A binder at this site on a bacterial core-binding (CB) domain-containing protein faces a chemical mixture: helices carrying both acidic and basic side chains, nonpolar groups among them, and loops offering backbone hydrogen bonds. Where should it pair charges, and where should it pack?

Target: MKPDDSWVNDWRYGLVPEKEREVSGHLLGVFQDFWRWAQLDQKSKTTRQRYGGALHALGGWAVEQIAEGKASEDVYQLLVEATSGGDGPLIHLDSEEWQRELDMVCRKLYQFLVSQS

Starting antibody Fv: VH: EVQLQESGPSLVKPSQTLSLTCSVTGDSFTDDEWSWIRKFPGNKLEYMGYIEDSGIAYYHPSLKSRISITRDTSKNQYYLQLNSVTTEDTATYYCASEIHEVWGAGTTVTVSS VL: DIVLTQSPATLSVTPGDSVSLSCRASQSAHNLLHWYQQKSHESPRLLIKYATTLLSGIPSRFSGSGSGTDFTLSINSVETEDFGMYFCQQNVVWPYTFGGGTKLEIK

A model of the two together, with the target as the first chain:
């Protein structure tokens, strides 16, 4: 549920395996710092599931963007660019509810990223 | 679709406690951030505070000594208490949802003798 | 606290005019600046979030620009339903604050 080392294995896209593994490690670190900043261990199971699912999906999307050469390999910059508009990237094409939850988590993540600069 | 409705007294006497309820219907999401905002005569808006799904509340510093924001998740209700009101607390009070980016219709409270 | 100063306080226009409303922050809000519209006897409606992001369902004649301390809401070709109050709001640091509002009224 919360970000751990298993997420790096889930984010294997396959196009550039060594770069994917490297950036996945950096993404995991940022998400773990965010998890602590947002005090998510102290939140309800439903909230932890919402945040965990959203961050996991965002990480997979981010690795795909980097692997295809569509985004900055600097994960901090990538995440800032992906969230600075107040919504996350469009990931859940067939679920408005899941996309709305992703967007909400991305708004919190952006608040964290801005606080770290 | 989520709907927010504020309820409570329209008239409160000075020195009493103002108590308002925000009722949430439509969506089953209880894990949200719920805010209380008020609009004074003259169109000034004040972000009074909000409550997280953990139950931790954050209050505007000028109100911290007399405000309480609480919840009853079993009823999908969120509460505002404002102690020791004066005529300067006369305002329209709104609740708002972070995840759905919507506000309630508002309820006007007059503080008068 | 971040003080948001909106100008002008009142803007009188004829439908079809294009207008710009200003919001200035006392310290940087980055892009965590949002615009609300409030018509008489209605609750505030979020028009633009994060300085430039137009909410779904809001007409494209509305746009936002700026970052840091200077922000602008623009309405291209004002329509009769656009008259009312406009507020900016920041959520970069607690306590979150609103501007004093701009009243858009018919000339």
């Amino acid at each position: 549920m919360k970000p751990d080392d298993s997420w790096v294995n889930d984010w294997r896209y396959g196009l550039v395996p060594e770069k994917e593994r490297e950036v996945s490690g950096h993404l995991l670190g940022v998400f773990q710092d965010f998890w602590r900043w947002a005090q998510l261990d102290q939140k309800s199971k439903t909230t932890r599931q919402r945040y965990g699912g959203a961050l996991h999906a965002l990480g997979g999307w981010a690795v795909e963007q980097i692997a295809e050469g569509k985004a900055s390999e600097d994960v901090y910059q990538l995440l800032v660019e992906a969230t600075s508009g107040g919504d996350g990237p469009l990931i859940h094409l067939d679920s408005e509810e899941w996309q709305r939850e992703l967007d909400m988590v991305c708004r919190k993540l952006y608040q964290f990223l801005v606080s770290q600069s | 679709e989520v709907q927010l409705q504020e309820s409570g007294p329209s008239l409160v006497k000075p020195s009493q406690t103002l108590s308002l309820t925000c009722s949430v219907t439509g969506d089953s999401f209880t894990d949200d951030e719920w805010s209380w905002i008020r609009k004074f005569p003259g169109n000034k808006l004040e972000y009074m505070g909000y409550i997280e799904d953990s139950g931790i509340a954050y209050y505007h510093p000028s109100l911290k000594s007399r405000i309480s924001i609480t919840r009853d998740t079993s009823k999908n209700q969120y509460y505002l208490q404002l102690n020791s009101v004066t005529t300067e607390d006369t305002a329209t009070y709104y609740c708002a949802s972070e995840i759905h980016e919507v506000w309630g219709a508002g309820t006007t409270v007059t503080v008068s003798s | 606290d971040i003080v948001l100063t909106q100008s002008p306080a009142t803007l009188s226009v004829t439908p079809g005019d294009s207008v710009s409303l200003s919001c200035r922050a006392s310290q940087s809000a980055h892009n965590l600046l949002h615009w609300y519209q409030q018509k008489s006897h209605e609750s505030p409606r979020l028009l633009i979030k994060y300085a430039t992001t137009l909410l779904s369902g809001i007409p494209s004649r509305f746009s936002g620009s700026g970052s840091g301390t200077d922000f602008t809401l623009s309405i291209n070709s004002v329509e009769t339903e656009d008259f009312g109050m406009y507020f900016c709001q920041q959520n970069v640091v607690w306590p979150y604050t609103f501007g004093g509002g701009t009243k858009l009224e018919i000339k």

Numbering is sequential along each chain, and residues without a heavy-chain or light-chain label belong to the target. All structures and binding outcomes are computational estimates, and none has been measured. Each mutant is made from the incumbent, the best design so far, and compared with it.

Q: Light-chain Tyr50 in CDR-L2 lies against Gly85, Gly86, Arg107 and Tyr110. How does mutating tyrosine 50 to threonine affect predicted affinity?

A: There is no discernible effect, and the starting design stays. Threonine loses Arg107 and Tyr110 but hydrogen-bonds to the backbone of Ser84 and Gly85, which may compensate.

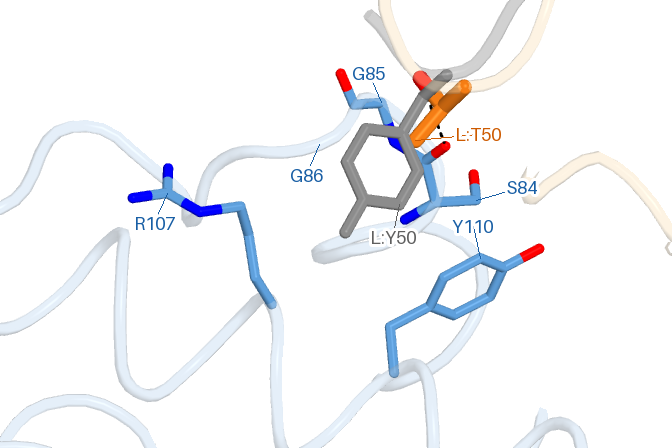
Light-chain tyrosine 50 to threonine beside Ser84 to Gly86, Arg107 and Tyr110, with the old side chain gray, the new orange and the target blue. Each close-up shows one of several predicted models, with close polar atoms joined by dashes; a bond that most other predictions lack is treated as absent in the text.

Q: Light-chain Thr53 in CDR-L2 hydrogen-bonds to the Gly85 backbone. Is the threonine 53 to proline mutant predicted to bind more tightly or loosely?

A: More loosely. Proline, which cannot donate a hydrogen bond, only grazes Gly85. The pose shifts and salt bridges to Asp87 and Arg107 disappear, suggesting that threonine helps position the binder.

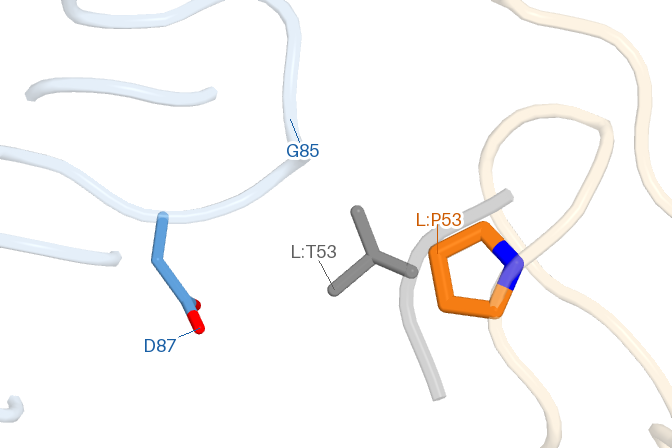
Light-chain threonine 53 to proline, with Gly85 and Asp87.

Q: Heavy-chain Phe29 (CDR-H1) rests on Glu101, and light-chain Leu32 (CDR-L1) on Tyr110 and Val114. Does changing phenylalanine 29 to asparagine and leucine 32 to tyrosine raise predicted binding?

A: It doesn't; it lowers it sharply, and the complex cannot be modelled reliably. Lost packing or crowding by tyrosine could be responsible.

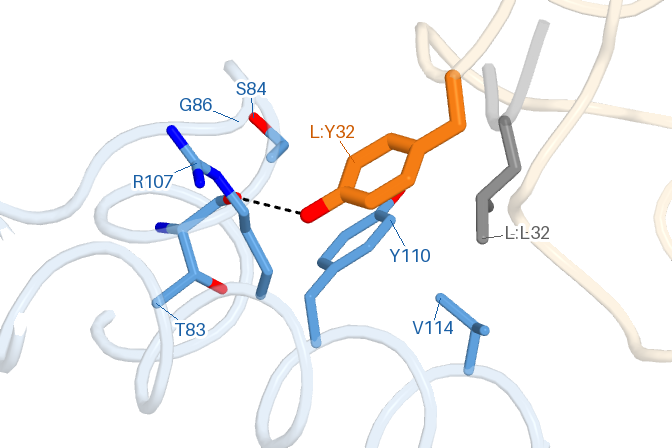
Light-chain leucine 32 to tyrosine, near Tyr110 and Val114.

Q: In CDR-H1, heavy-chain Asp31 hydrogen-bonds to Ser44, Thr47 and Arg50, and heavy-chain Glu33 pairs with Lys108. What would you anticipate from aspartate 31 to serine plus glutamate 33 to glutamine?

A: A predicted improvement, giving a new incumbent. Both new residues make only glancing contact. In a shifted pose, heavy-chain Glu52 takes over Lys108 and heavy-chain Asp32 bonds to Tyr51. Shedding two charges may permit a better seating.

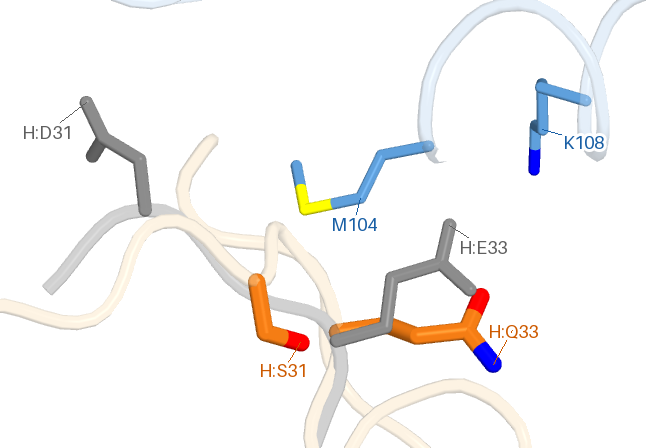
Heavy-chain aspartate 31 to serine and glutamate 33 to glutamine, with Met104 and Lys108.

Q: Heavy-chain Ile99 in CDR-H3 now leans on Arg107. Verdict on isoleucine 99 to tyrosine?

A: Detrimental to predicted binding. The ring reaches Arg100 and Met104, while heavy-chain Asp32 loses Tyr51 and Arg107 changes salt-bridge partner. These contacts offer no clear explanation.

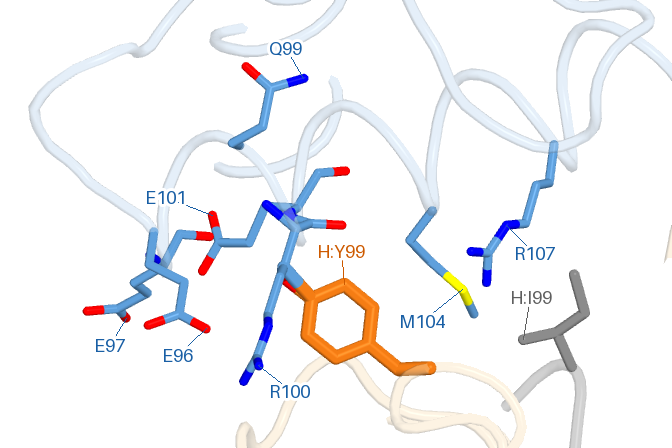
Heavy-chain isoleucine 99 to tyrosine, with Arg100, Met104 and Arg107.

Q: Light-chain Asn31 in CDR-L1 hydrogen-bonds to Tyr110 and the Ser84 backbone. Evaluate the effect of asparagine 31 to isoleucine.

A: Predicted affinity falls steeply, with no trustworthy pose. An isoleucine side chain can make neither bond, so this spot probably needs a polar group.

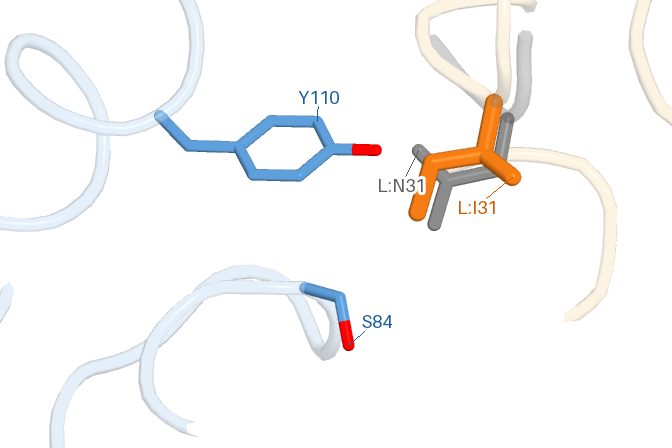
Light-chain asparagine 31 to isoleucine, with Ser84 and Tyr110.

Q: Heavy-chain Ile99 still contacts Arg107. Is the isoleucine 99 to lysine mutant a tighter or looser binder?

A: Neither; predicted affinity roughly matches the incumbent, which stays. Lysine moves to Arg100 and Met104 as tyrosine did, but adds a salt bridge to Glu101, perhaps offsetting the lost bonds to Tyr51 and Arg107.

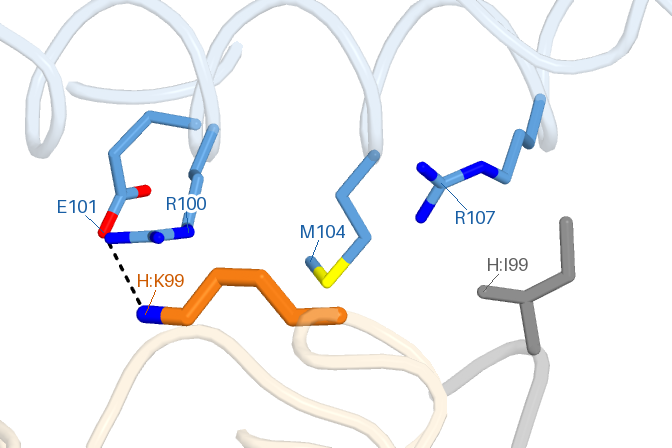
Heavy-chain isoleucine 99 to lysine, with Arg100, Glu101, Met104 and Arg107.

Q: Heavy-chain Ile99 touches Arg107, as does light-chain Tyr50, which also covers Gly85, Gly86 and Tyr110. Say whether isoleucine 99 to valine with tyrosine 50 to histidine raises binding.

A: It doesn't; predicted binding drops. Valine sits on Arg100 and Met104, and histidine bonds to the backbone of Ser84 and Gly86. Both leave Arg107, and the Tyr51 bond goes again, but neither mutation can be singled out.

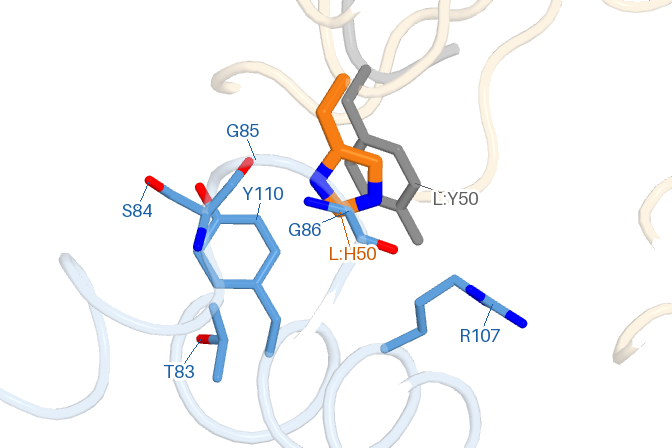
Light-chain tyrosine 50 to histidine, with Ser84 to Gly86, Arg107 and Tyr110.

Q: Heavy-chain Asp53 in CDR-H2 now just brushes Thr47. If you tried aspartate 53 to phenylalanine, what would you expect?

A: An improvement in predicted binding, and this mutant becomes the incumbent. The pose shifts, and the ring nestles against Arg50, Tyr51, Glu101, Met104 and Val105, while heavy-chain Thr30 and Ser31 gain hydrogen bonds. An underused charge has given way to a group that likely buries a nonpolar patch.

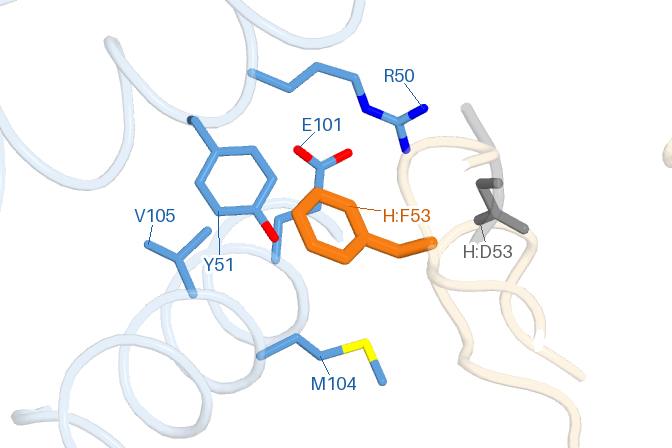
Heavy-chain aspartate 53 to phenylalanine, with Arg50, Tyr51, Glu101, Met104 and Val105.

Q: Heavy-chain Gln33 lies on Met104, and heavy-chain Ser54 (CDR-H2) bonds to Thr47 through backbone. Verdict on glutamine 33 to glutamate with serine 54 to aspartate?

A: Detrimental, by prediction. Glutamate pairs with Lys108 and aspartate bonds to Ser44 and Thr47, but heavy-chain Ser31 and Tyr50 lose hydrogen bonds. The new contacts apparently fail to repay those displaced.

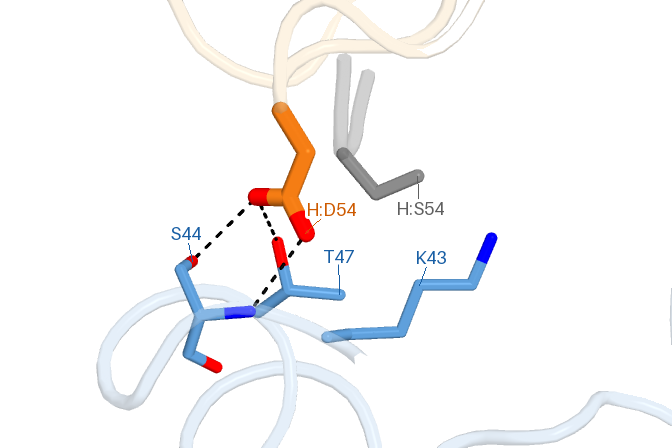
Heavy-chain serine 54 to aspartate, with Lys43, Ser44 and Thr47.

Q: Heavy-chain Ser31 bonds to Arg50, Glu97 and Glu101, and heavy-chain Phe53 covers the Tyr51 patch. Heavy-chain Tyr58 skims Lys108, and light-chain Val92 (CDR-L3) skims Gln111 and Val114. Evaluate serine 31 to asparagine, phenylalanine 53 to isoleucine, tyrosine 58 to phenylalanine and valine 92 to isoleucine together.

A: Predicted affinity decreases greatly. In a shifted pose, asparagine keeps only Arg50, heavy-chain Ile53 reaches only Thr47, and the other two contribute little contact. Vacating the patch is a plausible cause, though not isolated here.

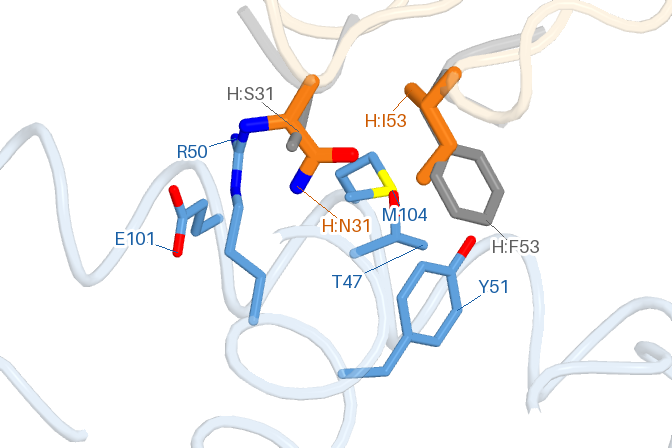
Heavy-chain phenylalanine 53 to isoleucine and serine 31 to asparagine, with Thr47, Arg50, Tyr51, Glu101 and Met104.

Q: Heavy-chain Phe29 now meets Glu96 and Arg100, and light-chain Leu32 meets Tyr110. Do phenylalanine 29 to isoleucine and leucine 32 to tyrosine make a tighter or looser binder?

A: A far looser one is predicted, without a dependable pose. Both mutants with this tyrosine suffer, but both also lack the phenylalanine, so the cause remains ambiguous.

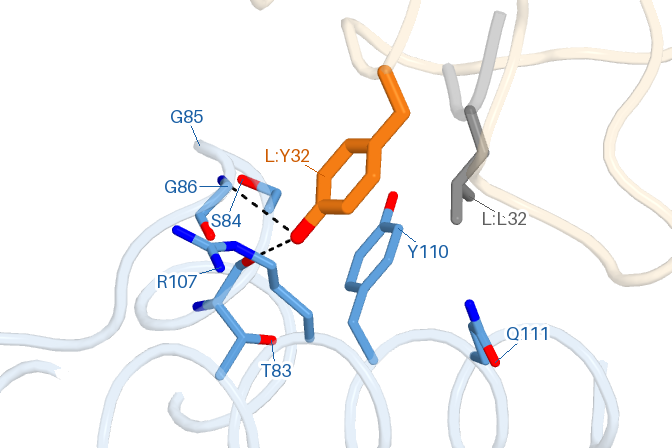
Light-chain leucine 32 to tyrosine, near Ser84, Tyr110 and Gln111.

Q: Heavy-chain Phe53 packs around Tyr51 and Met104, and light-chain Asn31 links Ser84 and Tyr110. Does phenylalanine 53 to aspartate with asparagine 31 to glutamate raise binding?

A: It doesn't; predicted binding falls. Glutamate keeps the Tyr110 bond but not the Ser84 one. The pose shifts and aspartate pairs with Arg50, probably a poor substitute for the ring's packing.

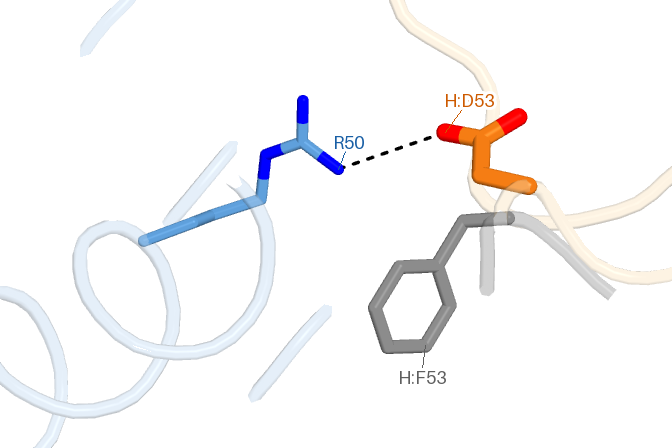
Heavy-chain phenylalanine 53 to aspartate, with Arg50.

Q: Heavy-chain Gln33 rests against Met104. What would you anticipate from glutamine 33 to glutamate alone?

A: A predicted decline. Glutamate scarcely reaches Met104 or Lys108, and heavy-chain Ser31 loses its bonds to Arg50 and Glu101. A neutral amide seems better suited beside methionine, since even the earlier mutant that paired with Lys108 lost ground.

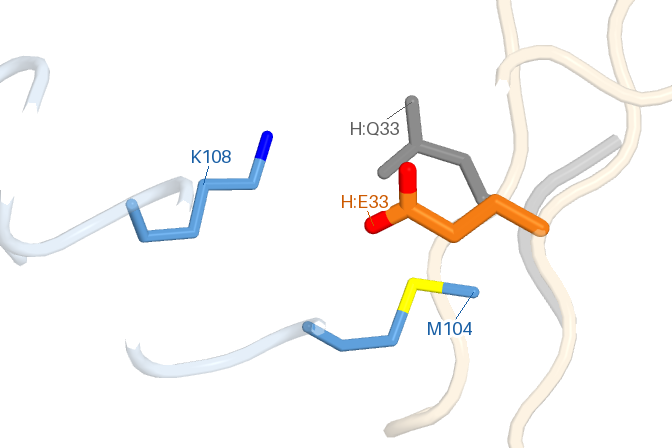
Heavy-chain glutamine 33 to glutamate, with Met104 and Lys108.

Q: Heavy-chain Thr30 bonds to Glu97, while heavy-chain Glu98 (CDR-H3) contacts Met104 and pairs with Arg107. Verdict on threonine 30 to isoleucine with glutamate 98 to phenylalanine?

A: Strongly detrimental to predicted binding. Isoleucine touches Arg100 and phenylalanine touches Arg107, but both polar interactions vanish. Hydrophobic bulk seems unable to replace them.

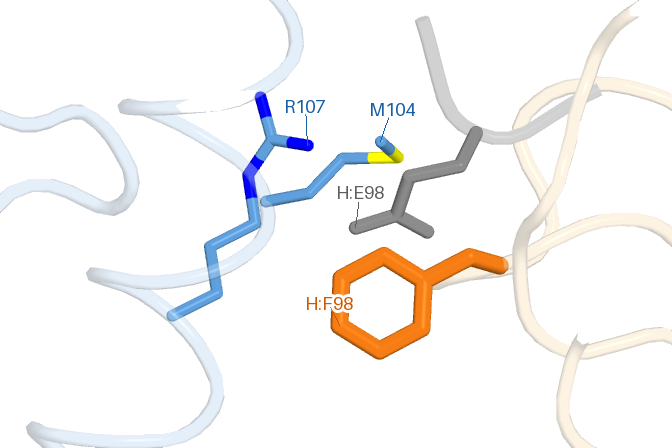
Heavy-chain glutamate 98 to phenylalanine, with Met104 and Arg107.

Q: In the heavy chain, Ser54 contacts target Thr47, Ile56 target Lys43 and Thr47, and Ile99 target Arg100 and Met104. Light-chain Val92 grazes Gln111 and Val114. Evaluate serine 54 to aspartate, isoleucine 56 to aspartate, isoleucine 99 to tyrosine and valine 92 to leucine together.

A: Predicted affinity increases, giving a new incumbent. Heavy-chain Asp54 pairs with Arg50, heavy-chain Asp56 bonds to Ser44 and Thr47, tyrosine keeps Arg100 and Met104, and leucine settles on Gln111. The acids plausibly suit this basic, hydroxyl-rich edge, but credit cannot be divided. Heavy-chain Asp54 and Tyr99 each appeared in weaker mutants, so context seems to matter.

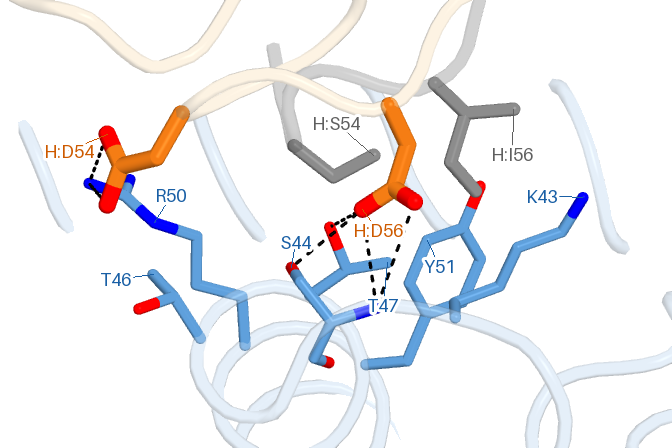
Heavy-chain isoleucine 56 to aspartate and serine 54 to aspartate, with Lys43, Ser44, Thr46, Thr47, Arg50 and Tyr51.

This last mutant is the overall best, confidently modelled and predicted to bind far better than the start. It carries heavy-chain Ser31, Gln33, Phe53, Asp54, Asp56 and Tyr99, plus light-chain Leu92.

Final design: VH: EVQLQESGPSLVKPSQTLSLTCSVTGDSFTSDQWSWIRKFPGNKLEYMGYIEFDGDAYYHPSLKSRISITRDTSKNQYYLQLNSVTTEDTATYYCASEYHEVWGAGTTVTVSS VL: DIVLTQSPATLSVTPGDSVSLSCRASQSAHNLLHWYQQKSHESPRLLIKYATTLLSGIPSRFSGSGSGTDFTLSINSVETEDFGMYFCQQNLVWPYTFGGGTKLEIK

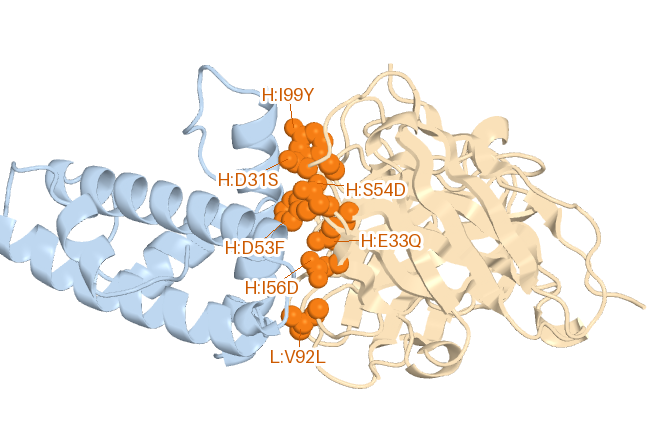
The final complex, with the target pale blue, the binder pale orange and the mutated side chains as orange spheres.

The predictions favor an aromatic ring at heavy-chain 53 against Arg50, Tyr51 and Met104, with neutral polar residues at heavy-chain 31 and 33. Acids fit at heavy-chain 52, facing Lys108, and, in the final combination, at heavy-chain 54 and 56, facing Arg50 and the Ser44/Thr47 edge. Across the site, they favor hydrogen-bonding side chains at light-chain 31 for Tyr110 and light-chain 53 near Gly85, while light-chain 50 tolerates tyrosine or threonine.

They disfavor acids at heavy-chain 33 and 53, isoleucine at light-chain 31 and proline at light-chain 53. On evidence from paired mutations only, they also favor keeping heavy-chain Phe29, Thr30 and Glu98 and light-chain Leu32. Despite the target's many charges, an added salt bridge does not reliably improve predicted binding when packing or hydrogen bonds are lost with it.